Designing an antibody Fv against thioredoxin

The target is thioredoxin from Bacillota: MAAIKITKHNFDQEVLNSKEPVLLDFWASWCGPCRMVAPTVEEIADEMEGTAKVGKINIDEESELASKFRIMSIPTLMVVKDGKVSATSVGVKPKKEILRMLEI

The starting Fv, numbered sequentially along each chain (H: for heavy, L: for light, with target residues unprefixed), is: VH: EVQLVESGGGLVQPGGSLRLSCAASGFTFSKYSMNWVRQAPGKGLEWVSWIYRNGRITYYADSVKGRFTISRDNAKNSLSLQMNSLRDEDTAVYYCARETDSPEYLGLDVWGQGTTVTVSS VL: DIQMTQSPSSVSASVGDRVTITCRASQGIYNYLAWYQQKPGKAPKFLIYAASKLQSGVPSRFSGSGSGTDFTLTISSLQPEDFATYYCLQDFDDLETFGGGTKVEIK

Nothing here comes from measurement; every structure and outcome is a prediction.

1. Before H:Y52L goes on the order sheet, is it predicted to hurt binding? Yes, it falls behind the template, meaning the best design so far, here the starting Fv. In CDR-H2, H:Y52 rests against M48, L99 and I104 and hydrogen-bonds to the L99 backbone. Leucine only grazes L99, and H:N54 loses its hydrogen bond to I104. Leucine probably fills this hydrophobic patch less well than the ring does.

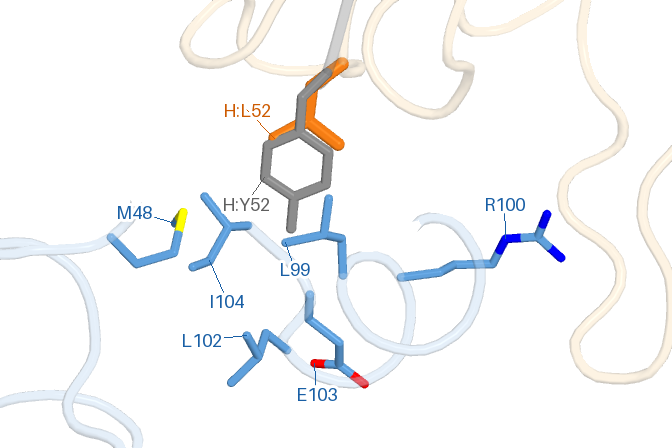
H:Y52L near M48, L99 and I104, with the old side chain gray, the new one orange and target residues blue. Throughout, dashed lines are the polar contacts of just the one model drawn; the text follows the consensus of the predictions, so the two can differ.

2. Where does H:E104L/L:F92N stand relative to the template? Far behind it in predicted binding. In the template, H:E104 in CDR-H3 brushes E97, while L:F92 in CDR-L3 lies against P94. The mutant has no reliable pose. Losing a ring against proline may matter, but the two mutations are not separated.

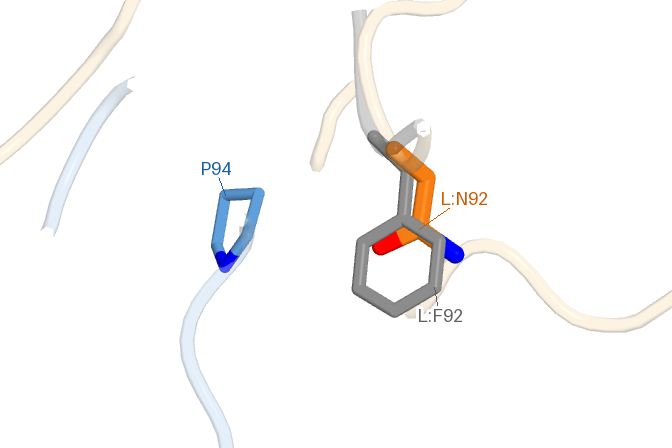
L:F92N beside P94, overlaid on the template's pose.

3. Does H:Y52F/H:R56K gain or lose affinity? Neither; predicted affinity is about the same, and the template stays. Phenylalanine keeps only the L99 packing, and H:N54 lets go of I104. H:K56, also in CDR-H2, hydrogen-bonds to T51 instead of the E49 backbone, and L:F92 picks up V92. Unless these gains mask a cost, the ring of H:Y52 seems more important than its hydroxyl.

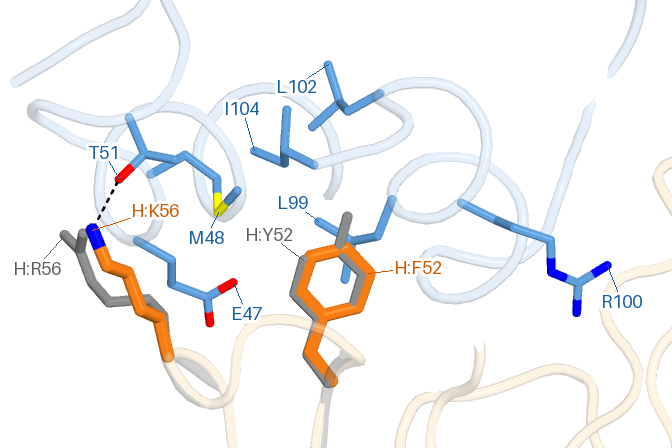
H:Y52F/H:R56K with M48, T51, L99 and I104.

4. Is H:Y52M/H:I57Y a stronger binder? No, it is predicted to be much weaker. H:I57 in CDR-H2 ordinarily touches E47 and shares M48 and L99 with H:Y52. The mutant cannot be placed with confidence. A flexible chain and a bulky ring may fit that shared patch poorly.

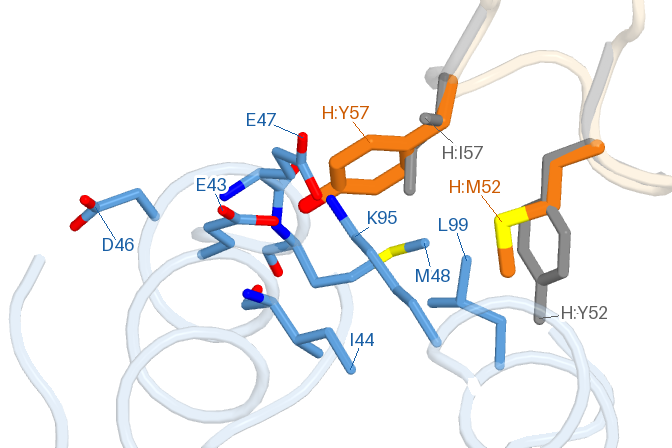
H:Y52M/H:I57Y on the template's pose, near E47, M48 and L99.

5. What does L:F92G do to the interaction? It greatly loosens the modelled interaction. Glycine removes the ring that covers P94, and no dependable pose remains. This single mutation shows that the position matters, probably through nonpolar packing, although glycine may also make the loop more flexible.

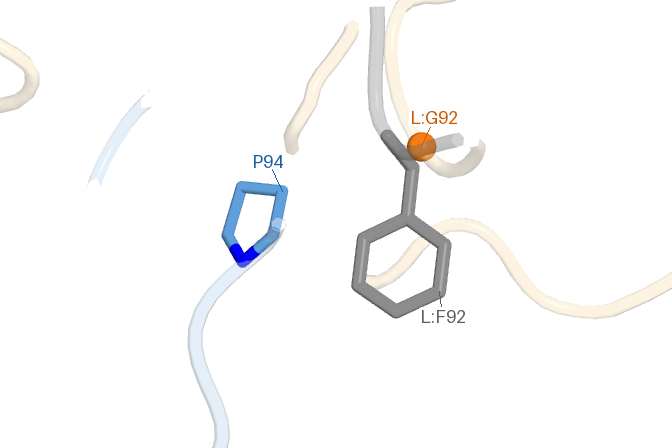
L:F92G beside P94, superimposed on the template's pose.

6. Would ordering H:R56K/H:I57Y mean giving up binding? Yes, predicted binding suffers badly. The original pair bonds to the E49 backbone and meets E47, M48 and L99; the mutant's placement is uncertain. Since mutant 3 tolerates H:R56K, suspicion falls on the large tyrosine, which mutant 4 also carries.

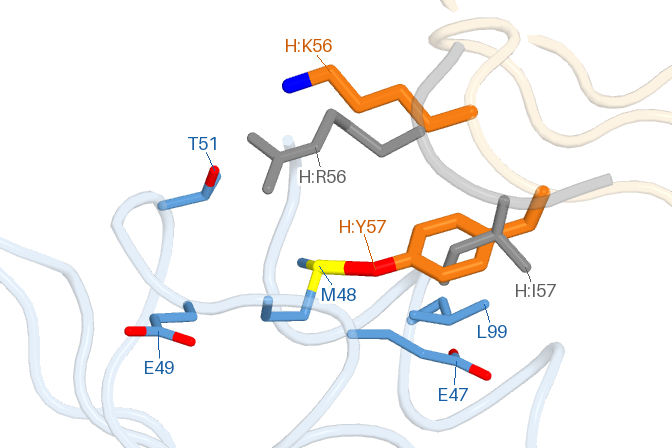
H:R56K/H:I57Y with E47, M48, E49, T51 and L99.

7. How does H:Y52N/H:R53P compare with the template? It is far behind in computed binding. H:Y52 and H:R53 together cover M48, L99, E103 and I104, whereas the mutant finds no convincing pose. Asparagine gives up the ring and proline restricts the backbone, so either could upset CDR-H2.

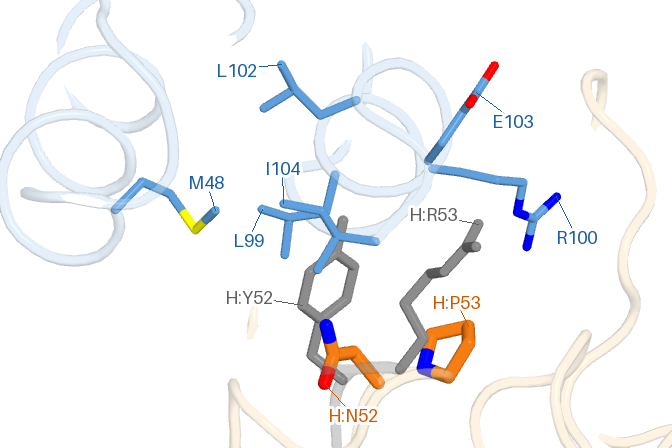
H:Y52N/H:R53P with M48, L99, E103 and I104.

8. Is affinity gained or lost with H:N54S/H:T100I? Predicted affinity drops. H:N54 packs against I104 and bonds to its backbone, but the shorter serine hardly reaches it, and H:R53 loses I104 too. In CDR-H3, H:I100 keeps threonine's backbone hydrogen bond to R100. The lost contacts are at I104, yet either mutation could carry the cost.

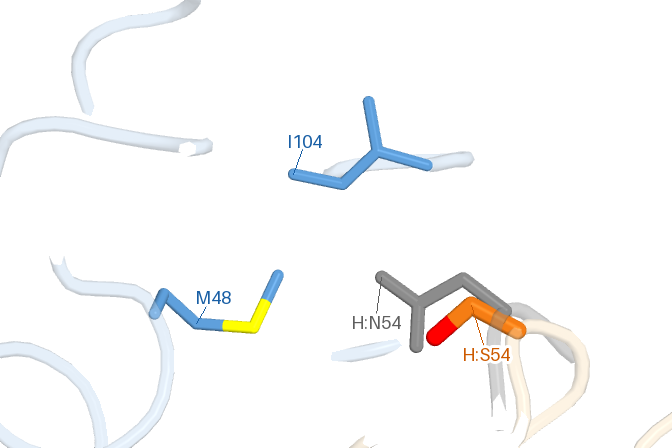
H:N54S near M48 and I104.

9. Does H:Y52W/H:G107S bind more strongly? No, it is expected to bind far more weakly, and its pose is unresolved. Tryptophan may be too large for tyrosine's place among M48, L99 and I104. H:G107 in CDR-H3 has no consistent target contact, so any harm from serine might come through loop shape.

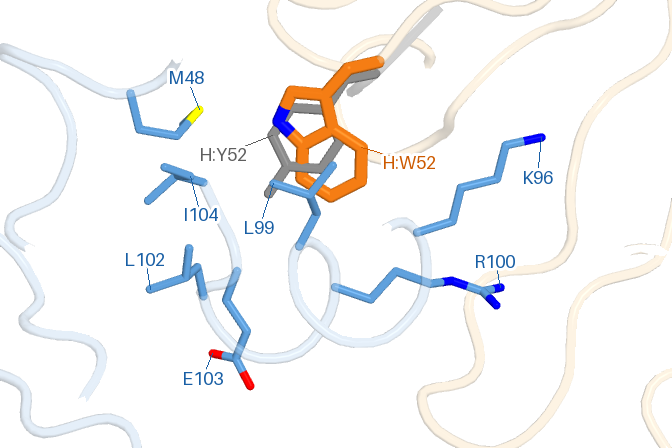
H:Y52W among M48, L99, R100 and I104.

10. What effect does H:T100I alone have? It loosens the predicted interaction. The backbone hydrogen bond to R100 survives, and H:W50 even gains packing against L99, so the contacts do not explain the loss. This mutation could account for at least part of the decline in mutant 8.

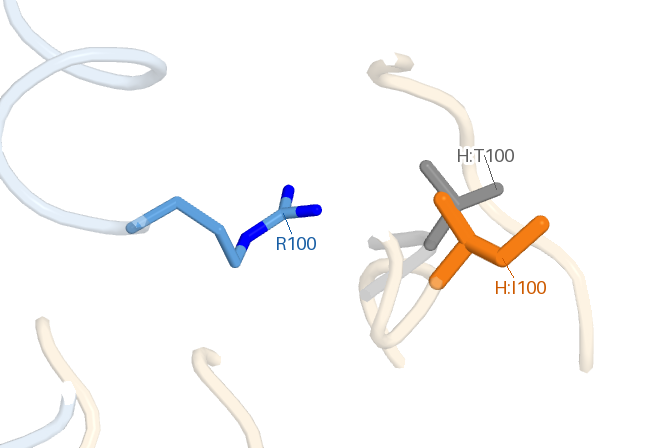
H:T100I beside R100.

11. Before H:I57N/L:D91M is ordered, should we expect it to hurt binding? Yes, predicted binding suffers severely, with no trustworthy pose. Asparagine puts a polar group where H:I57 meets M48 and L99, a plausible mismatch. L:D91 in CDR-L3 only skims P94, but its replacement may also contribute.

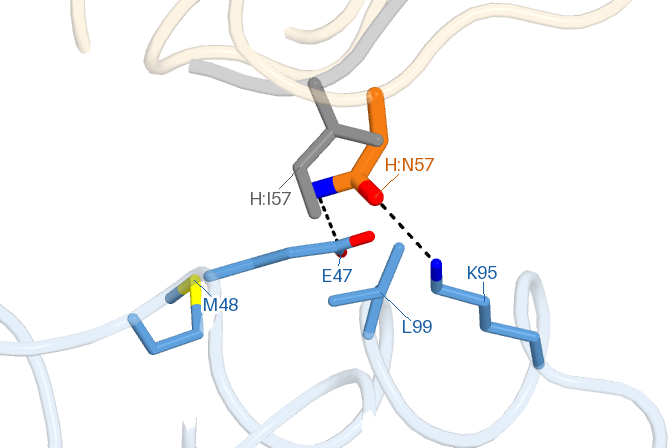
H:I57N near E47, M48 and L99.

12. Where does H:R56K by itself stand? About level with the template in predicted binding, and it is not kept. Arginine's hydrogen bond to the E49 backbone gives way to a faint touch on T51, while H:W50 gains L99 and L:F92 gains V92. The E49 bond appears dispensable, which strengthens the case against H:I57Y in mutant 6.

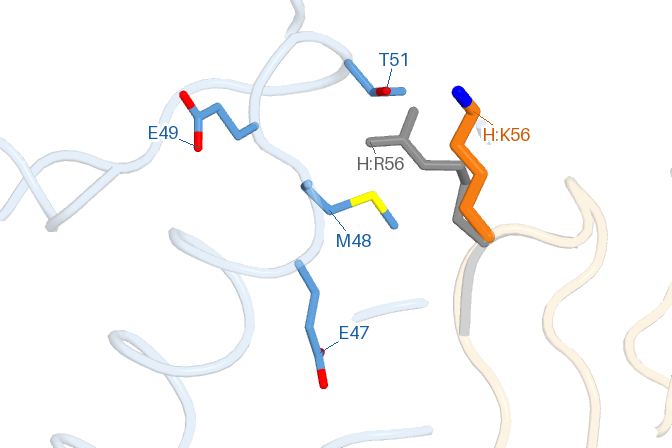
H:R56K near E49 and T51.

13. Does H:E104Y gain or lose affinity? It loses predicted affinity. Glutamate and tyrosine both make only glancing contact with E97, so the ring adds no useful packing. The contacts leave the decline unexplained.

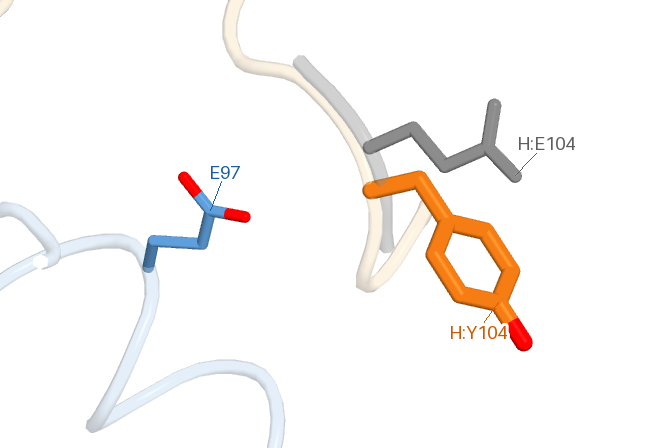
H:E104Y beside E97.

14. Is H:S33E/H:I57V a stronger binder? Yes, it is predicted to be stronger, and it becomes the template. H:S33 in CDR-H1 has no lasting target contact, but the longer, negatively charged glutamate forms a salt bridge with R100. Valine keeps E47 and L99 while giving up M48. H:W50 gains L99, and H:R53 comes close to the like-charged R100. The salt bridge is an appealing explanation, but neither mutation is tested alone.

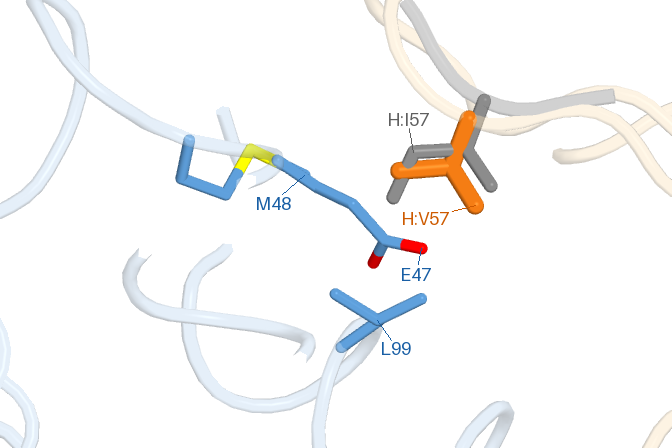
H:I57V with E47, M48 and L99.

15. What does H:Y52W/H:N54S do to the new template's interaction? It loosens it, according to the prediction. H:Y52 now bonds to the backbones of both L99 and I104. Tryptophan makes neither bond and lies against L99 and R100, leaving M48 and I104. Serine scarcely meets I104, H:R53 loses E103 and I104, and H:W50 loses L99. Although L:Y30 gains V92, CDR-H2 seems to lose its hold on the target's C-terminus.

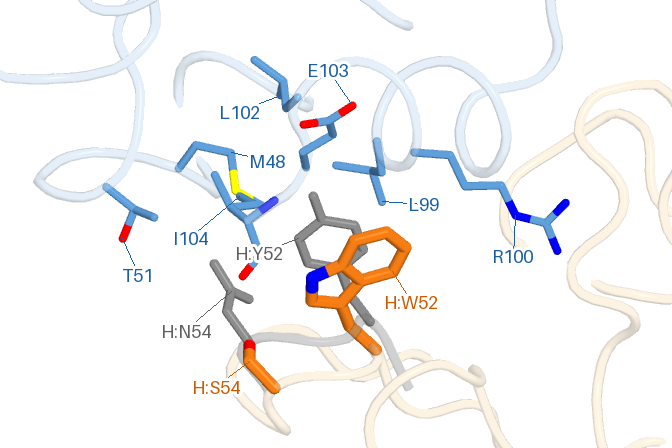
H:Y52W/H:N54S with M48, L99, R100 and I104.

16. If H:Y52L/H:T100I goes on the order sheet, does binding suffer? Yes, predicted binding falls, as it does for each mutation alone in the starting Fv. Leucine touches L99 and E103 but lacks tyrosine's hydrogen bonds and its packing with M48 and I104; H:R53 also loses I104. H:I100 retains the backbone bond to R100. New contacts from H:R56 to T51 and L:Y30 to V92 apparently cannot compensate.

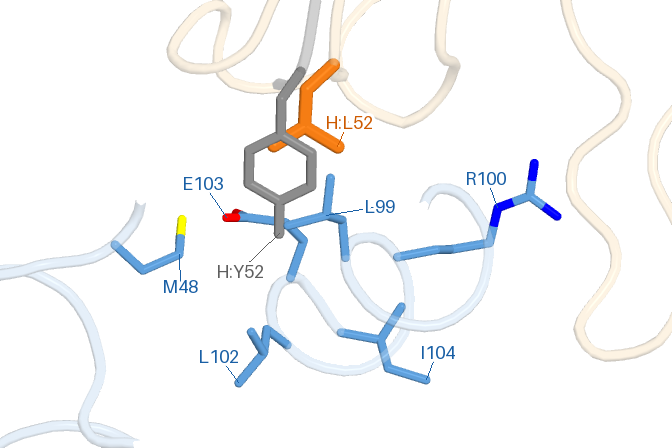
H:Y52L with M48, L99, E103 and I104.

17. Where does L:F92W stand relative to the template? Ahead in predicted binding, so it joins H:S33E/H:I57V in the template. Phenylalanine by now only brushes P94, whereas tryptophan spreads across V92, K93 and P94, and L:D94 gains packing against K95. Together with the glycine result, this suggests that the target's loop suits a broad aromatic surface.

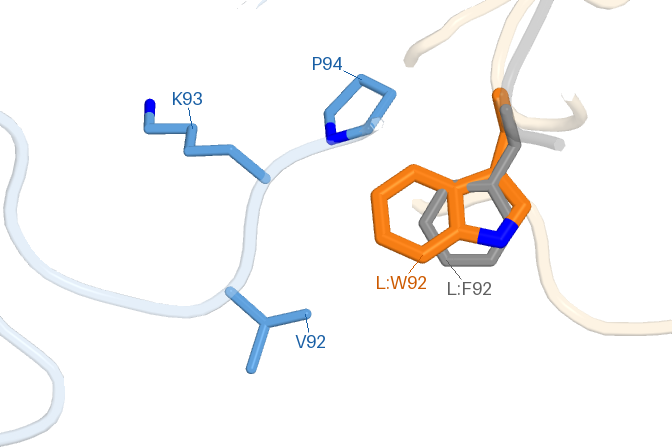
L:F92W with V92, K93 and P94.

18. Is affinity gained or lost with H:E104S? Neither; computed affinity is essentially conserved, and the template stays. Serine, like glutamate, only grazes E97. The negative charge seems unnecessary here, so tyrosine's earlier cost may reflect its bulk.

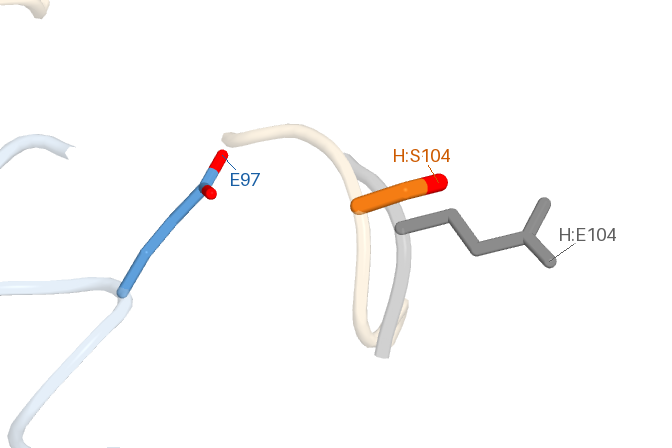
H:E104S beside E97.

The best design overall is H:S33E/H:I57V/L:F92W, which has a confidently modelled interface and is predicted to bind far better than the start: VH: EVQLVESGGGLVQPGGSLRLSCAASGFTFSKYEMNWVRQAPGKGLEWVSWIYRNGRVTYYADSVKGRFTISRDNAKNSLSLQMNSLRDEDTAVYYCARETDSPEYLGLDVWGQGTTVTVSS VL: DIQMTQSPSSVSASVGDRVTITCRASQGIYNYLAWYQQKPGKAPKFLIYAASKLQSGVPSRFSGSGSGTDFTLTISSLQPEDFATYYCLQDWDDLETFGGGTKVEIK

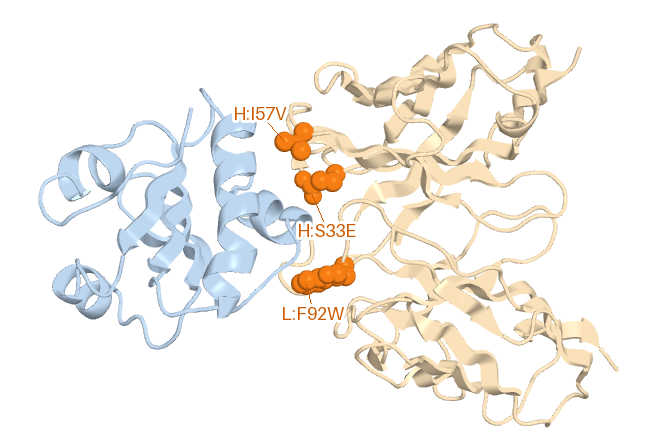
The final complex, with the target pale blue, the binder pale orange and side chains that differ from the start as orange spheres.

The predictions favor aromatic packing at two sites. Tryptophan at L:92 covers V92 to P94, with L:Y32 alongside at P94 and E97. Tyrosine at H:52 fits M48, L99 and I104 and bonds to the target's backbone; phenylalanine is tolerated there in combination with H:R56K. Nearby, H:R53 and H:N54 hold the C-terminus, H:57 suits a compact branched residue such as valine or isoleucine, and H:56 accepts arginine or lysine.

Between these sites, the target's positively charged residues meet aromatic, acidic and backbone partners. H:W50, H:Y59, H:L106 and L:D94 surround K95 and K96, and L:E96 forms a salt bridge with K96, though none of these binder positions is varied. The backbones of H:T100, H:S102 and H:Y105 bond to R100. Glutamate at H:33 is favored together with H:V57, but its salt bridge to R100 is not among the final model's contacts.

The predictions argue against leucine at H:52, isoleucine at H:100, tyrosine at H:104 and especially glycine at L:92. With less certainty, because the evidence comes from paired mutations, they also disfavor tryptophan, methionine or asparagine at H:52, proline at H:53, tyrosine or asparagine at H:57, and asparagine at L:92.